Design review of a nanobody against a Bacteroidales anti-sigma factor antagonist

The target is an anti-sigma factor antagonist from Bacteroidales, possibly a single domain of it.

Target sequence: MEIEILKEDNKLRIIPKGRLDTSAATEFDSKVASAGEKIDTDVEIDCHELEYISSSGLRSFISILKKARENDKKVTVNGLTPQLKSIFDMTGFSKLFNI

Starting nanobody, numbered sequentially along the chain: QVQLQESGGGLVQAGGSLRLSCAASGSDEDYLVVGWYRQAPGKQRELVAAILLDFFMIYANSVKGRFTISRDNAANTVYLQMNSLKPEDTAVYYCNVFVATDDDEFELYWGQGTQVTVSS

All structures and binding outcomes here are computer predictions, not measurements.

The first mutant combines D54L and F56Y in the binder's CDR2. D54 has no steady target contact, while F56 lies against the target's helical I62, L65, K66, R69 and L96. Affinity is estimated to be lower than that of the starting design, which stays the best design so far. L54 finds no partner and Y56 keeps only L96, suggesting that the added hydroxyl fits this largely nonpolar patch poorly.

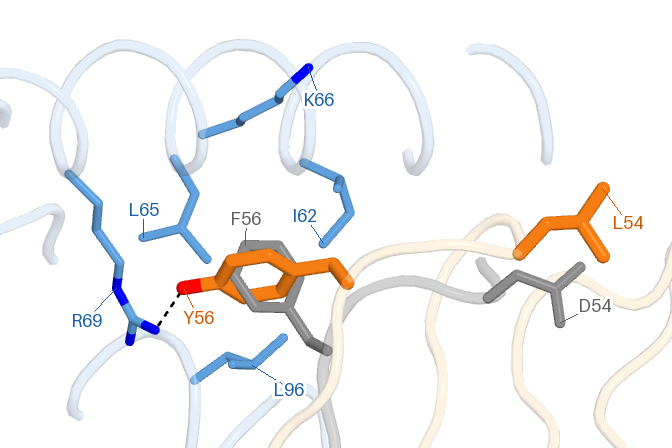
F56Y and D54L near target I62, L65, K66, R69 and L96, with old side chains gray, new ones orange and target residues blue. The close-ups each come from a single predicted structure, whose polar contacts are dashed; the text goes by what most predictions agree on, which may be fewer bonds.

D54L is next paired with L53P, replacing a CDR2 leucine that touches target R59 and I62. The predicted complex is tighter than with the starting design, and both replacements are carried forward. P53 adds target F93, and L54 now reaches I62, S63 and K66, although binder F55 leaves K66 and D104 loses some hydrogen bonds. Proline may shape the loop so that the leucine meets the helix, but neither replacement is tested alone.

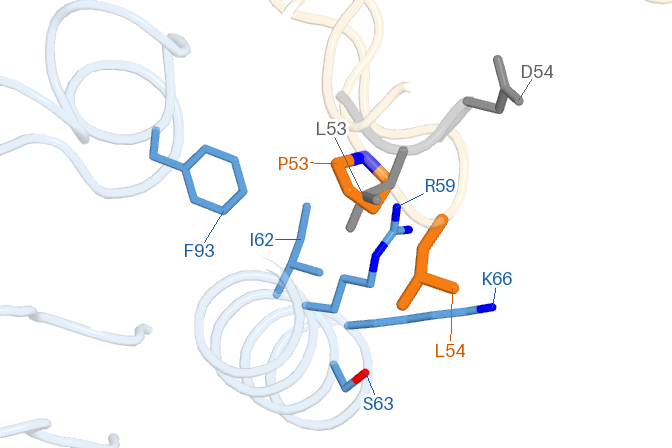
L53P and D54L near target R59, I62, S63, K66 and F93.

V33I in CDR1 comes with F98R in CDR3. V33 rests on target T91, and F98 on M90 and T91. This mutant is predicted to bind far less strongly than the best design so far and is set aside. No reliable binding pose emerges, so contacts cannot explain the result, though a charged arginine beside methionine is a plausible liability.

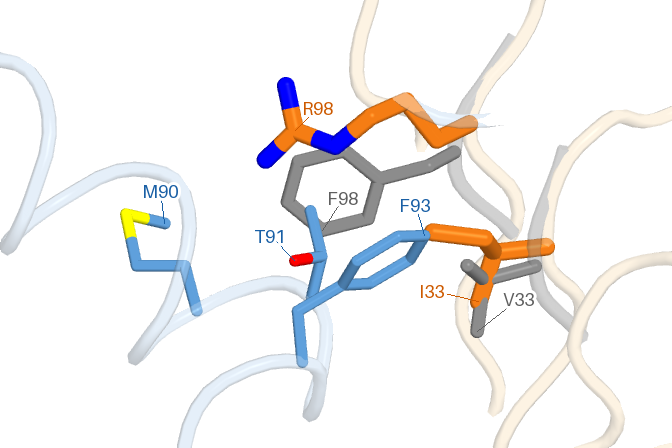
F98R and V33I near target M90, T91 and F93.

F56Y returns alongside D104G. F56 covers its helical patch, while D104 in CDR3 hydrogen bonds to target T22 and Y52 and touches S54. The modelled complex seems just as tightly bound as the best design so far, and neither replacement is kept. Y56 holds only target I62 and L96, and G104 merely grazes the surface. Either both losses are cheap or the replacements offset each other.

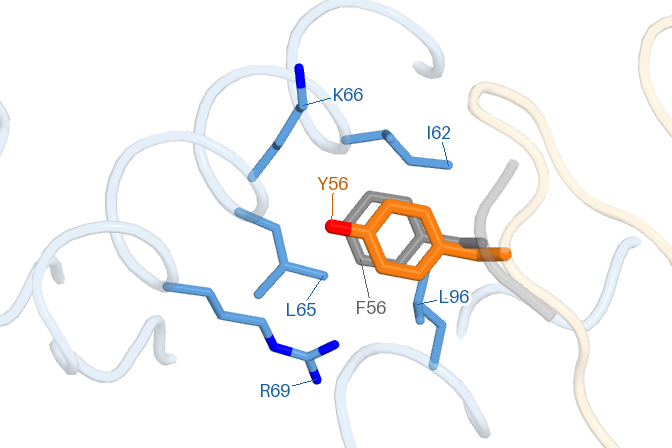
F56Y near target I62, L65, K66, R69 and L96.

F56Y is then made alone, at the same patch. Estimated affinity is far lower than that of the best design so far, so phenylalanine stays. Y56 loses target L65 and K66, and binder L54 slips off S63. The hydroxyl probably disturbs the ring's seating in this setting, and the comparison suggests that D104G compensates in the preceding mutant.

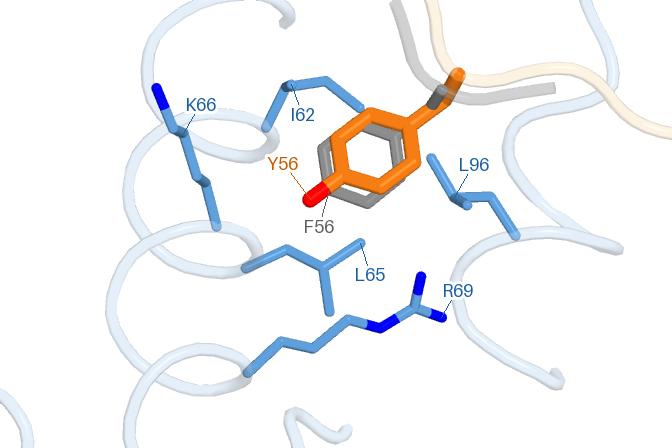
F56Y beside target I62, L65, K66, R69 and L96.

L52S and L54Y alter two CDR2 leucines. L52 contacts target I62, F93 and L96, and L54 contacts I62, S63 and K66. The complex is predicted to be looser than with the best design so far, and the pair is dropped. Y54 keeps the leucine's partners, but S52 retains only F93. Binder L32 and V33 gain contact with F93 as P53 loses it. Reduced hydrophobic coverage at 52 is the likelier cause, though it is not isolated.

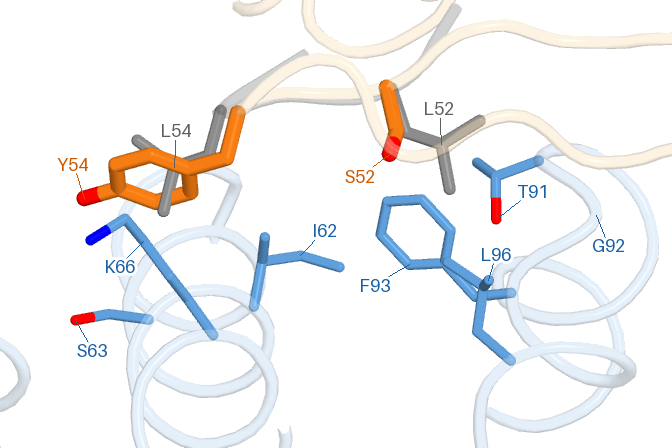
L54Y and L52S near target I62, S63, K66, F93 and L96.

In CDR3, F98H replaces the ring on target M90 and T91, and D104E lengthens the residue bonded to T22 and Y52. The mutant is expected to bind about as strongly as the best design so far and is not adopted. H98 keeps both partners and hydrogen bonds to the M90 backbone, while E104 only brushes Y52. The aspartate's bonds look dispensable, unless the histidine makes up for them.

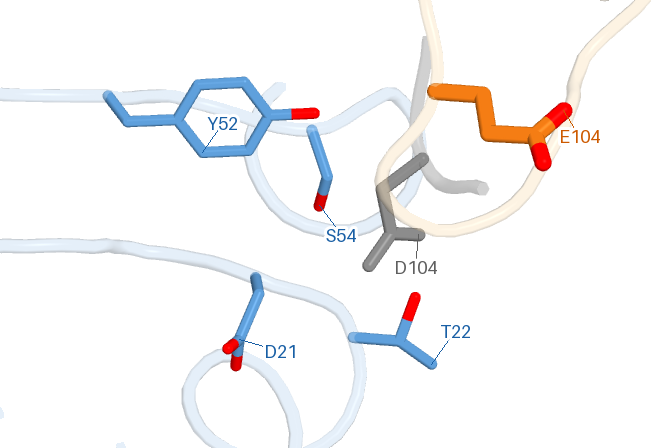
D104E near target D21, T22, Y52 and S54.

Another mutant joins P53V to F98R. P53 touches target R59, I62 and F93, and F98 touches M90 and T91. The modelled complex seems far more loosely bound than the best design so far, which stands. There is no dependable pose to inspect. F98R is common to both such results, which casts suspicion on the arginine without clearing P53V.

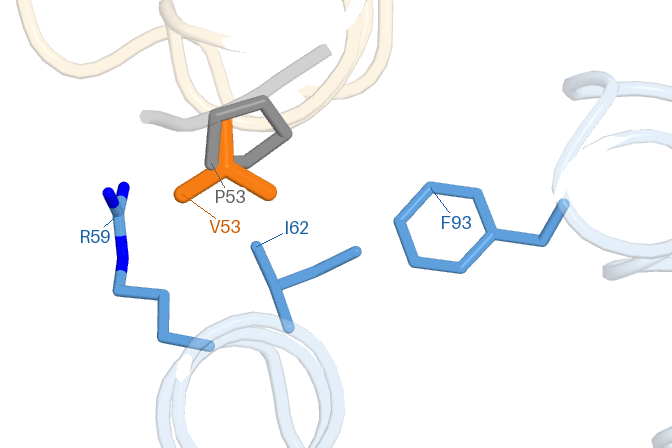
P53V near target R59, I62 and F93.

P53F and F56Y change the CDR2 residues lying against target R59, I62 and F93 and against the neighboring helical patch, respectively. Affinity is estimated to be far lower than that of the best design so far, and both are discarded. F53 adds target L58, but Y56 loses L65 and R69, and binder L54 loses I62 and S63. The bulky ring may displace the loop, although F56Y alone could account for the decline.

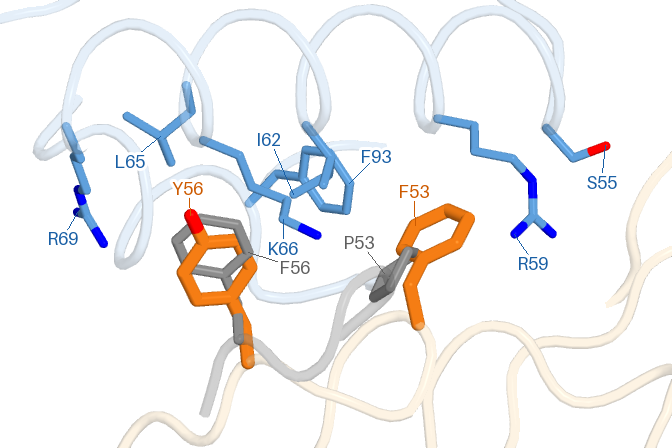
F56Y and P53F near target R59, I62, L65, K66, R69 and F93.

L32P changes a CDR1 leucine on target S55 and R59, and L52Y changes the leucine on I62, F93 and L96. The predicted complex is much looser than with the best design so far, so neither is retained. The pose is too uncertain to interpret. Proline could distort CDR1, or tyrosine could bury a hydroxyl unfavorably.

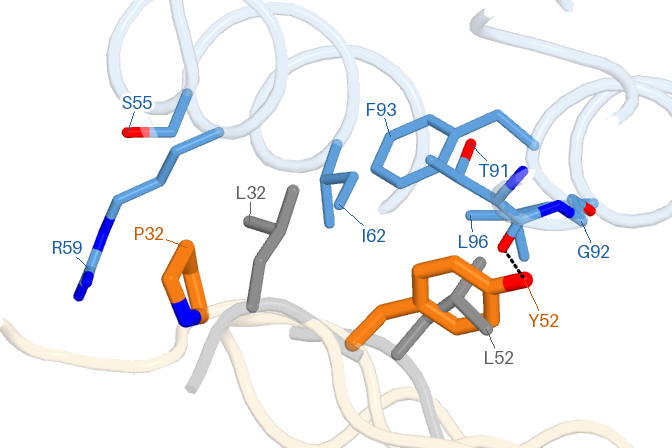
L52Y and L32P near target S55, R59, I62, F93 and L96.

L32V and V33Y alter adjacent CDR1 residues, the former touching target S55 and R59 and the latter T91. This mutant is predicted to bind far less strongly than the best design so far and is also dropped. It has no trustworthy pose, so crowding by the tyrosine and lost reach at 32 are only conjectures.

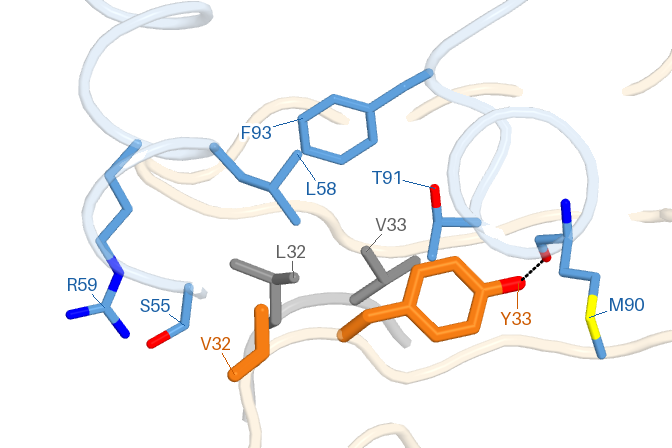
V33Y and L32V near target S55, R59, T91 and F93.

L52F alone replaces the leucine on target I62, F93 and L96. The modelled complex seems more tightly bound, and this becomes the best design so far. F52 exchanges I62 for G92 while keeping F93 and L96. Binder L32 and V33 gain F93 and framework L47 reaches K95, although P53 leaves F93 and I58 leaves G92. A larger, wholly nonpolar ring probably fills this hydrophobic region better.

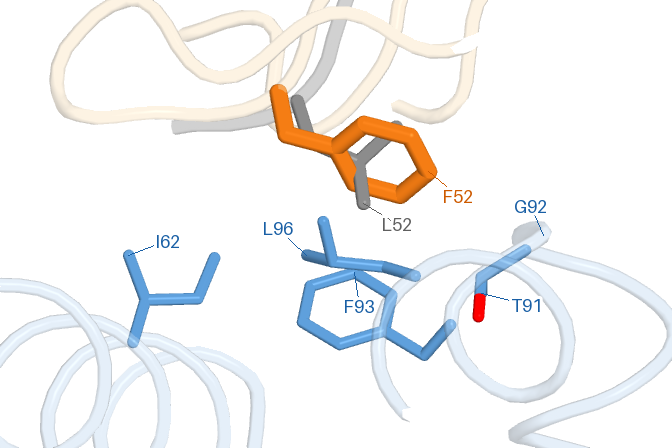
L52F near target I62, G92, F93 and L96.

L32Y is combined with P53V. L32 now contacts target L58, R59 and F93, and P53 contacts R59 and I62. Estimated affinity is far lower than that of the best design so far, and the pair is rejected. Y32 hydrogen bonds to the target S55 backbone but loses L58 and F93, and V53 keeps only I62. The salt bridge from binder D30 to R59 also disappears. New CDR3 hydrogen bonds apparently cannot repay these losses.

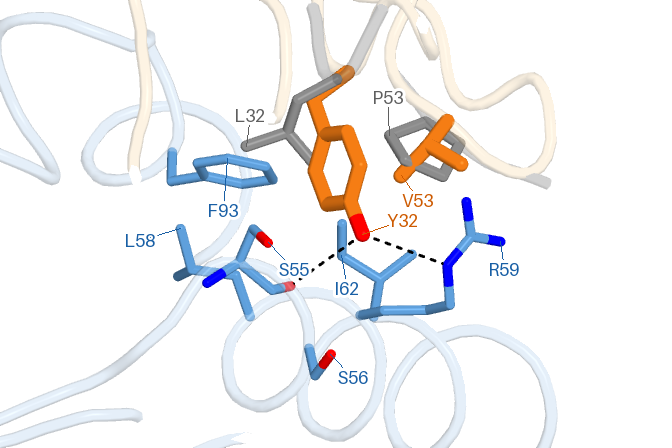
L32Y and P53V near target S55, L58, R59, I62 and F93.

P53I replaces the proline on target R59 and I62, while D103V changes a CDR3 residue without a steady partner. The complex is predicted to be looser than with the best design so far, which is unchanged. I53 keeps both contacts, V103 skims target Y52, and binder L108 gains M90. The contacts do not explain the decline; proline may matter for loop shape.

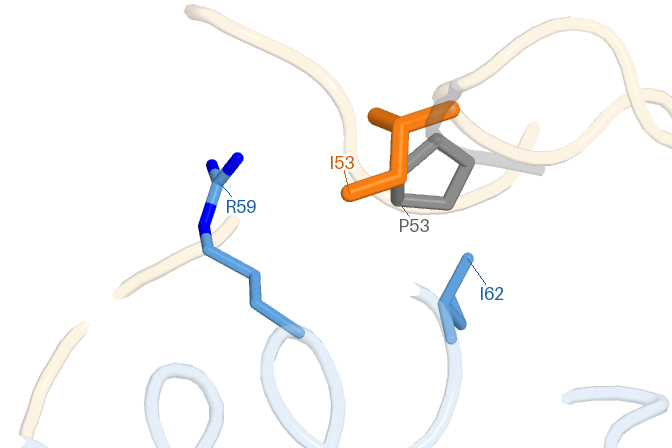
P53I near target R59 and I62.

F98I and D104N revisit the CDR3 residues on target M90 and T91 and on T22 and Y52, respectively. The mutant is expected to bind as strongly as the best design so far and is not carried forward. I98 keeps only T91, but binder F106 and L108 move onto M90. N104 touches target Y52 and S54 without the aspartate's hydrogen bonds. Neighbors seem able to cover for a smaller residue at 98.

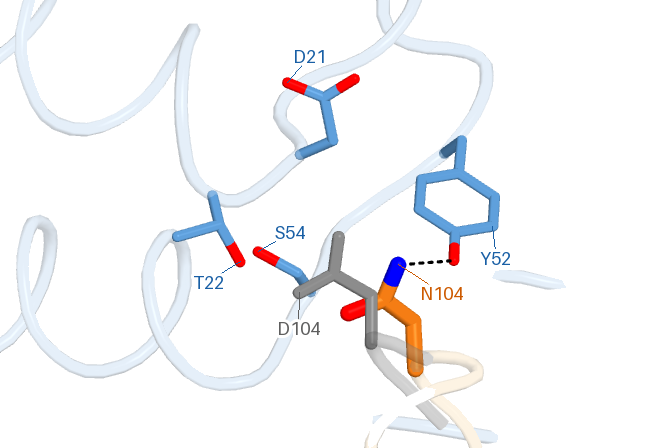
D104N near target D21, T22, Y52 and S54.

F98V and D104G shrink those same residues further, removing the ring on target M90 and T91 and the carboxylate beside T22. The modelled complex seems more tightly bound than the best design so far, and both replacements are kept. V98 touches T91, and G104 forms a backbone-to-backbone hydrogen bond with target S55. Binder E105 bonds to Y52, and F106 gains T91. Glycine may let CDR3 settle closer while removing a charge near target D21, but the credit belongs to the pair.

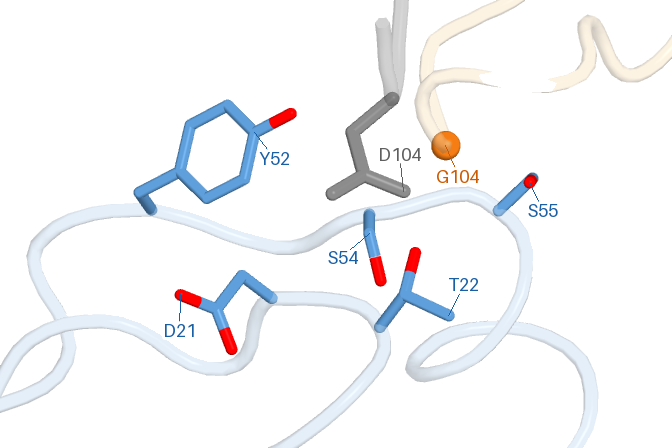
D104G near target D21, T22, Y52, S54 and S55.

F56Y is tried with A100Q. F56 still covers target I62, L65, K66, R69 and L96, while A100 in CDR3 hardly reaches S55. Affinity is estimated to be close to that of the best design so far, and neither is adopted. Y56 loses I62 but hydrogen bonds to R69, perhaps easing the hydroxyl's cost here. Q100 bonds to target Y52 and S55, while binder G104 and E105 lose their bonds to those residues.

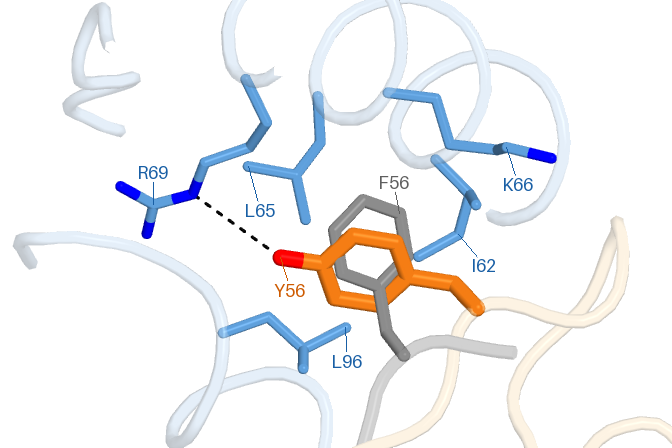
F56Y near target I62, L65, K66, R69 and L96.

A100Q, replacing the alanine at the edge of target S55, is next paired with D28I at a CDR1 position without steady contact. The predicted complex is no different in tightness from the best design so far, which remains in place. I28 finds no partner, and Q100 again takes over target Y52 and S55 from binder E105 and G104. Exchanging one set of hydrogen bonds for another probably yields little.

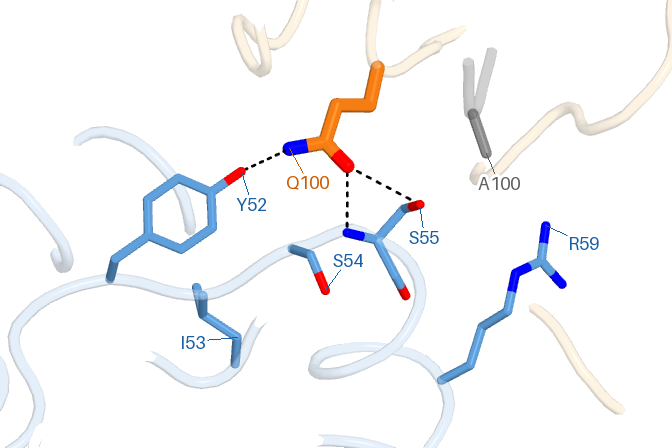
A100Q near target Y52, S54, S55 and R59.

V33T changes the CDR1 valine now touching target F93, and I58Y changes a CDR2 isoleucine on K95 and L96. The mutant is predicted to bind more strongly than the best design so far, and both replacements are kept. T33 rests on target T91 and hydrogen bonds to its backbone, while Y58 contacts K95 alone. Threonine adds a hydroxyl with little change in size, and an aromatic ring can lie well along lysine, so either may contribute.

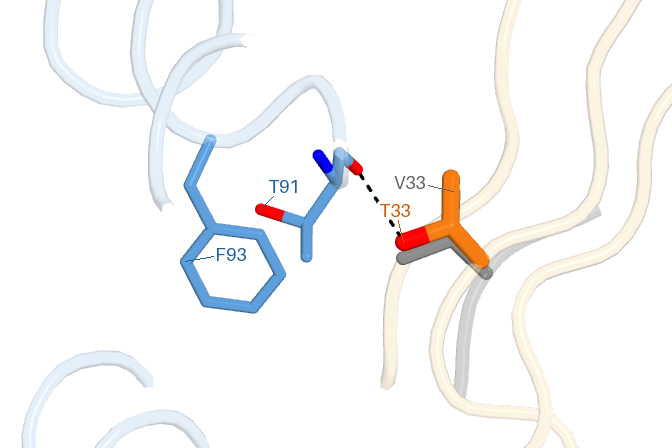
V33T near target T91 and F93.

The best design overall carries V33T, L52F, L53P, D54L, I58Y, F98V and D104G. It is predicted to bind far more strongly than the starting nanobody, with a confidently modelled interface.

Final sequence: QVQLQESGGGLVQAGGSLRLSCAASGSDEDYLTVGWYRQAPGKQRELVAAIFPLFFMYYANSVKGRFTISRDNAANTVYLQMNSLKPEDTAVYYCNVVVATDDGEFELYWGQGTQVTVSS

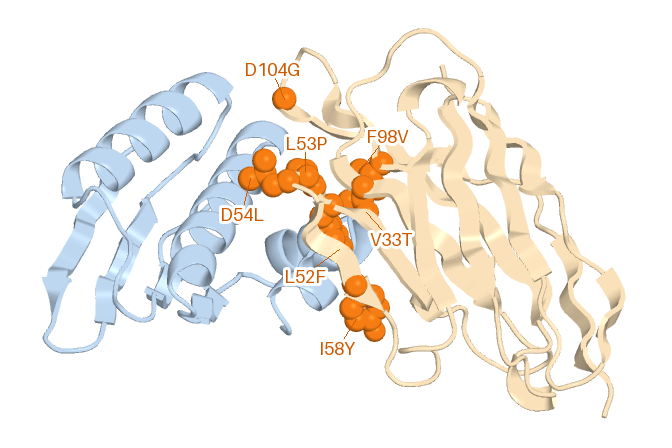
The final complex, with the target pale blue, the binder pale orange and side chains that differ from the start shown as orange spheres.

The predictions favor a nonpolar CDR2 over the target's helical surface. Binder F52 covers target G92, F93 and L96, and is the only gain isolated by a single replacement. P53 and L54 meet I62, and F56 spans I62, L65, K66, R69 and L96, with Y58 alongside on K95. In CDR1, the favored arrangement has acidic D30 paired with target R59, leucine at 32 on R59 and F93, and a small hydrogen-bonding residue at 33 beside T91. In CDR3, valine at 98 with glycine at 104 is preferred, with F106 and L108 covering target M90, and G104 and E105 bonding to S55 and Y52.

The predictions argue against tyrosine at binder position 56, which is costly alone and at best neutral in combination. Mutants with arginine at 98, a replacement for L32 or P53, serine or tyrosine at 52, or a larger residue at 33 also fare worse, though each carries a second change that may share the blame. Added hydrogen bonds appear to offer little when they displace existing ones or come at the expense of nonpolar packing.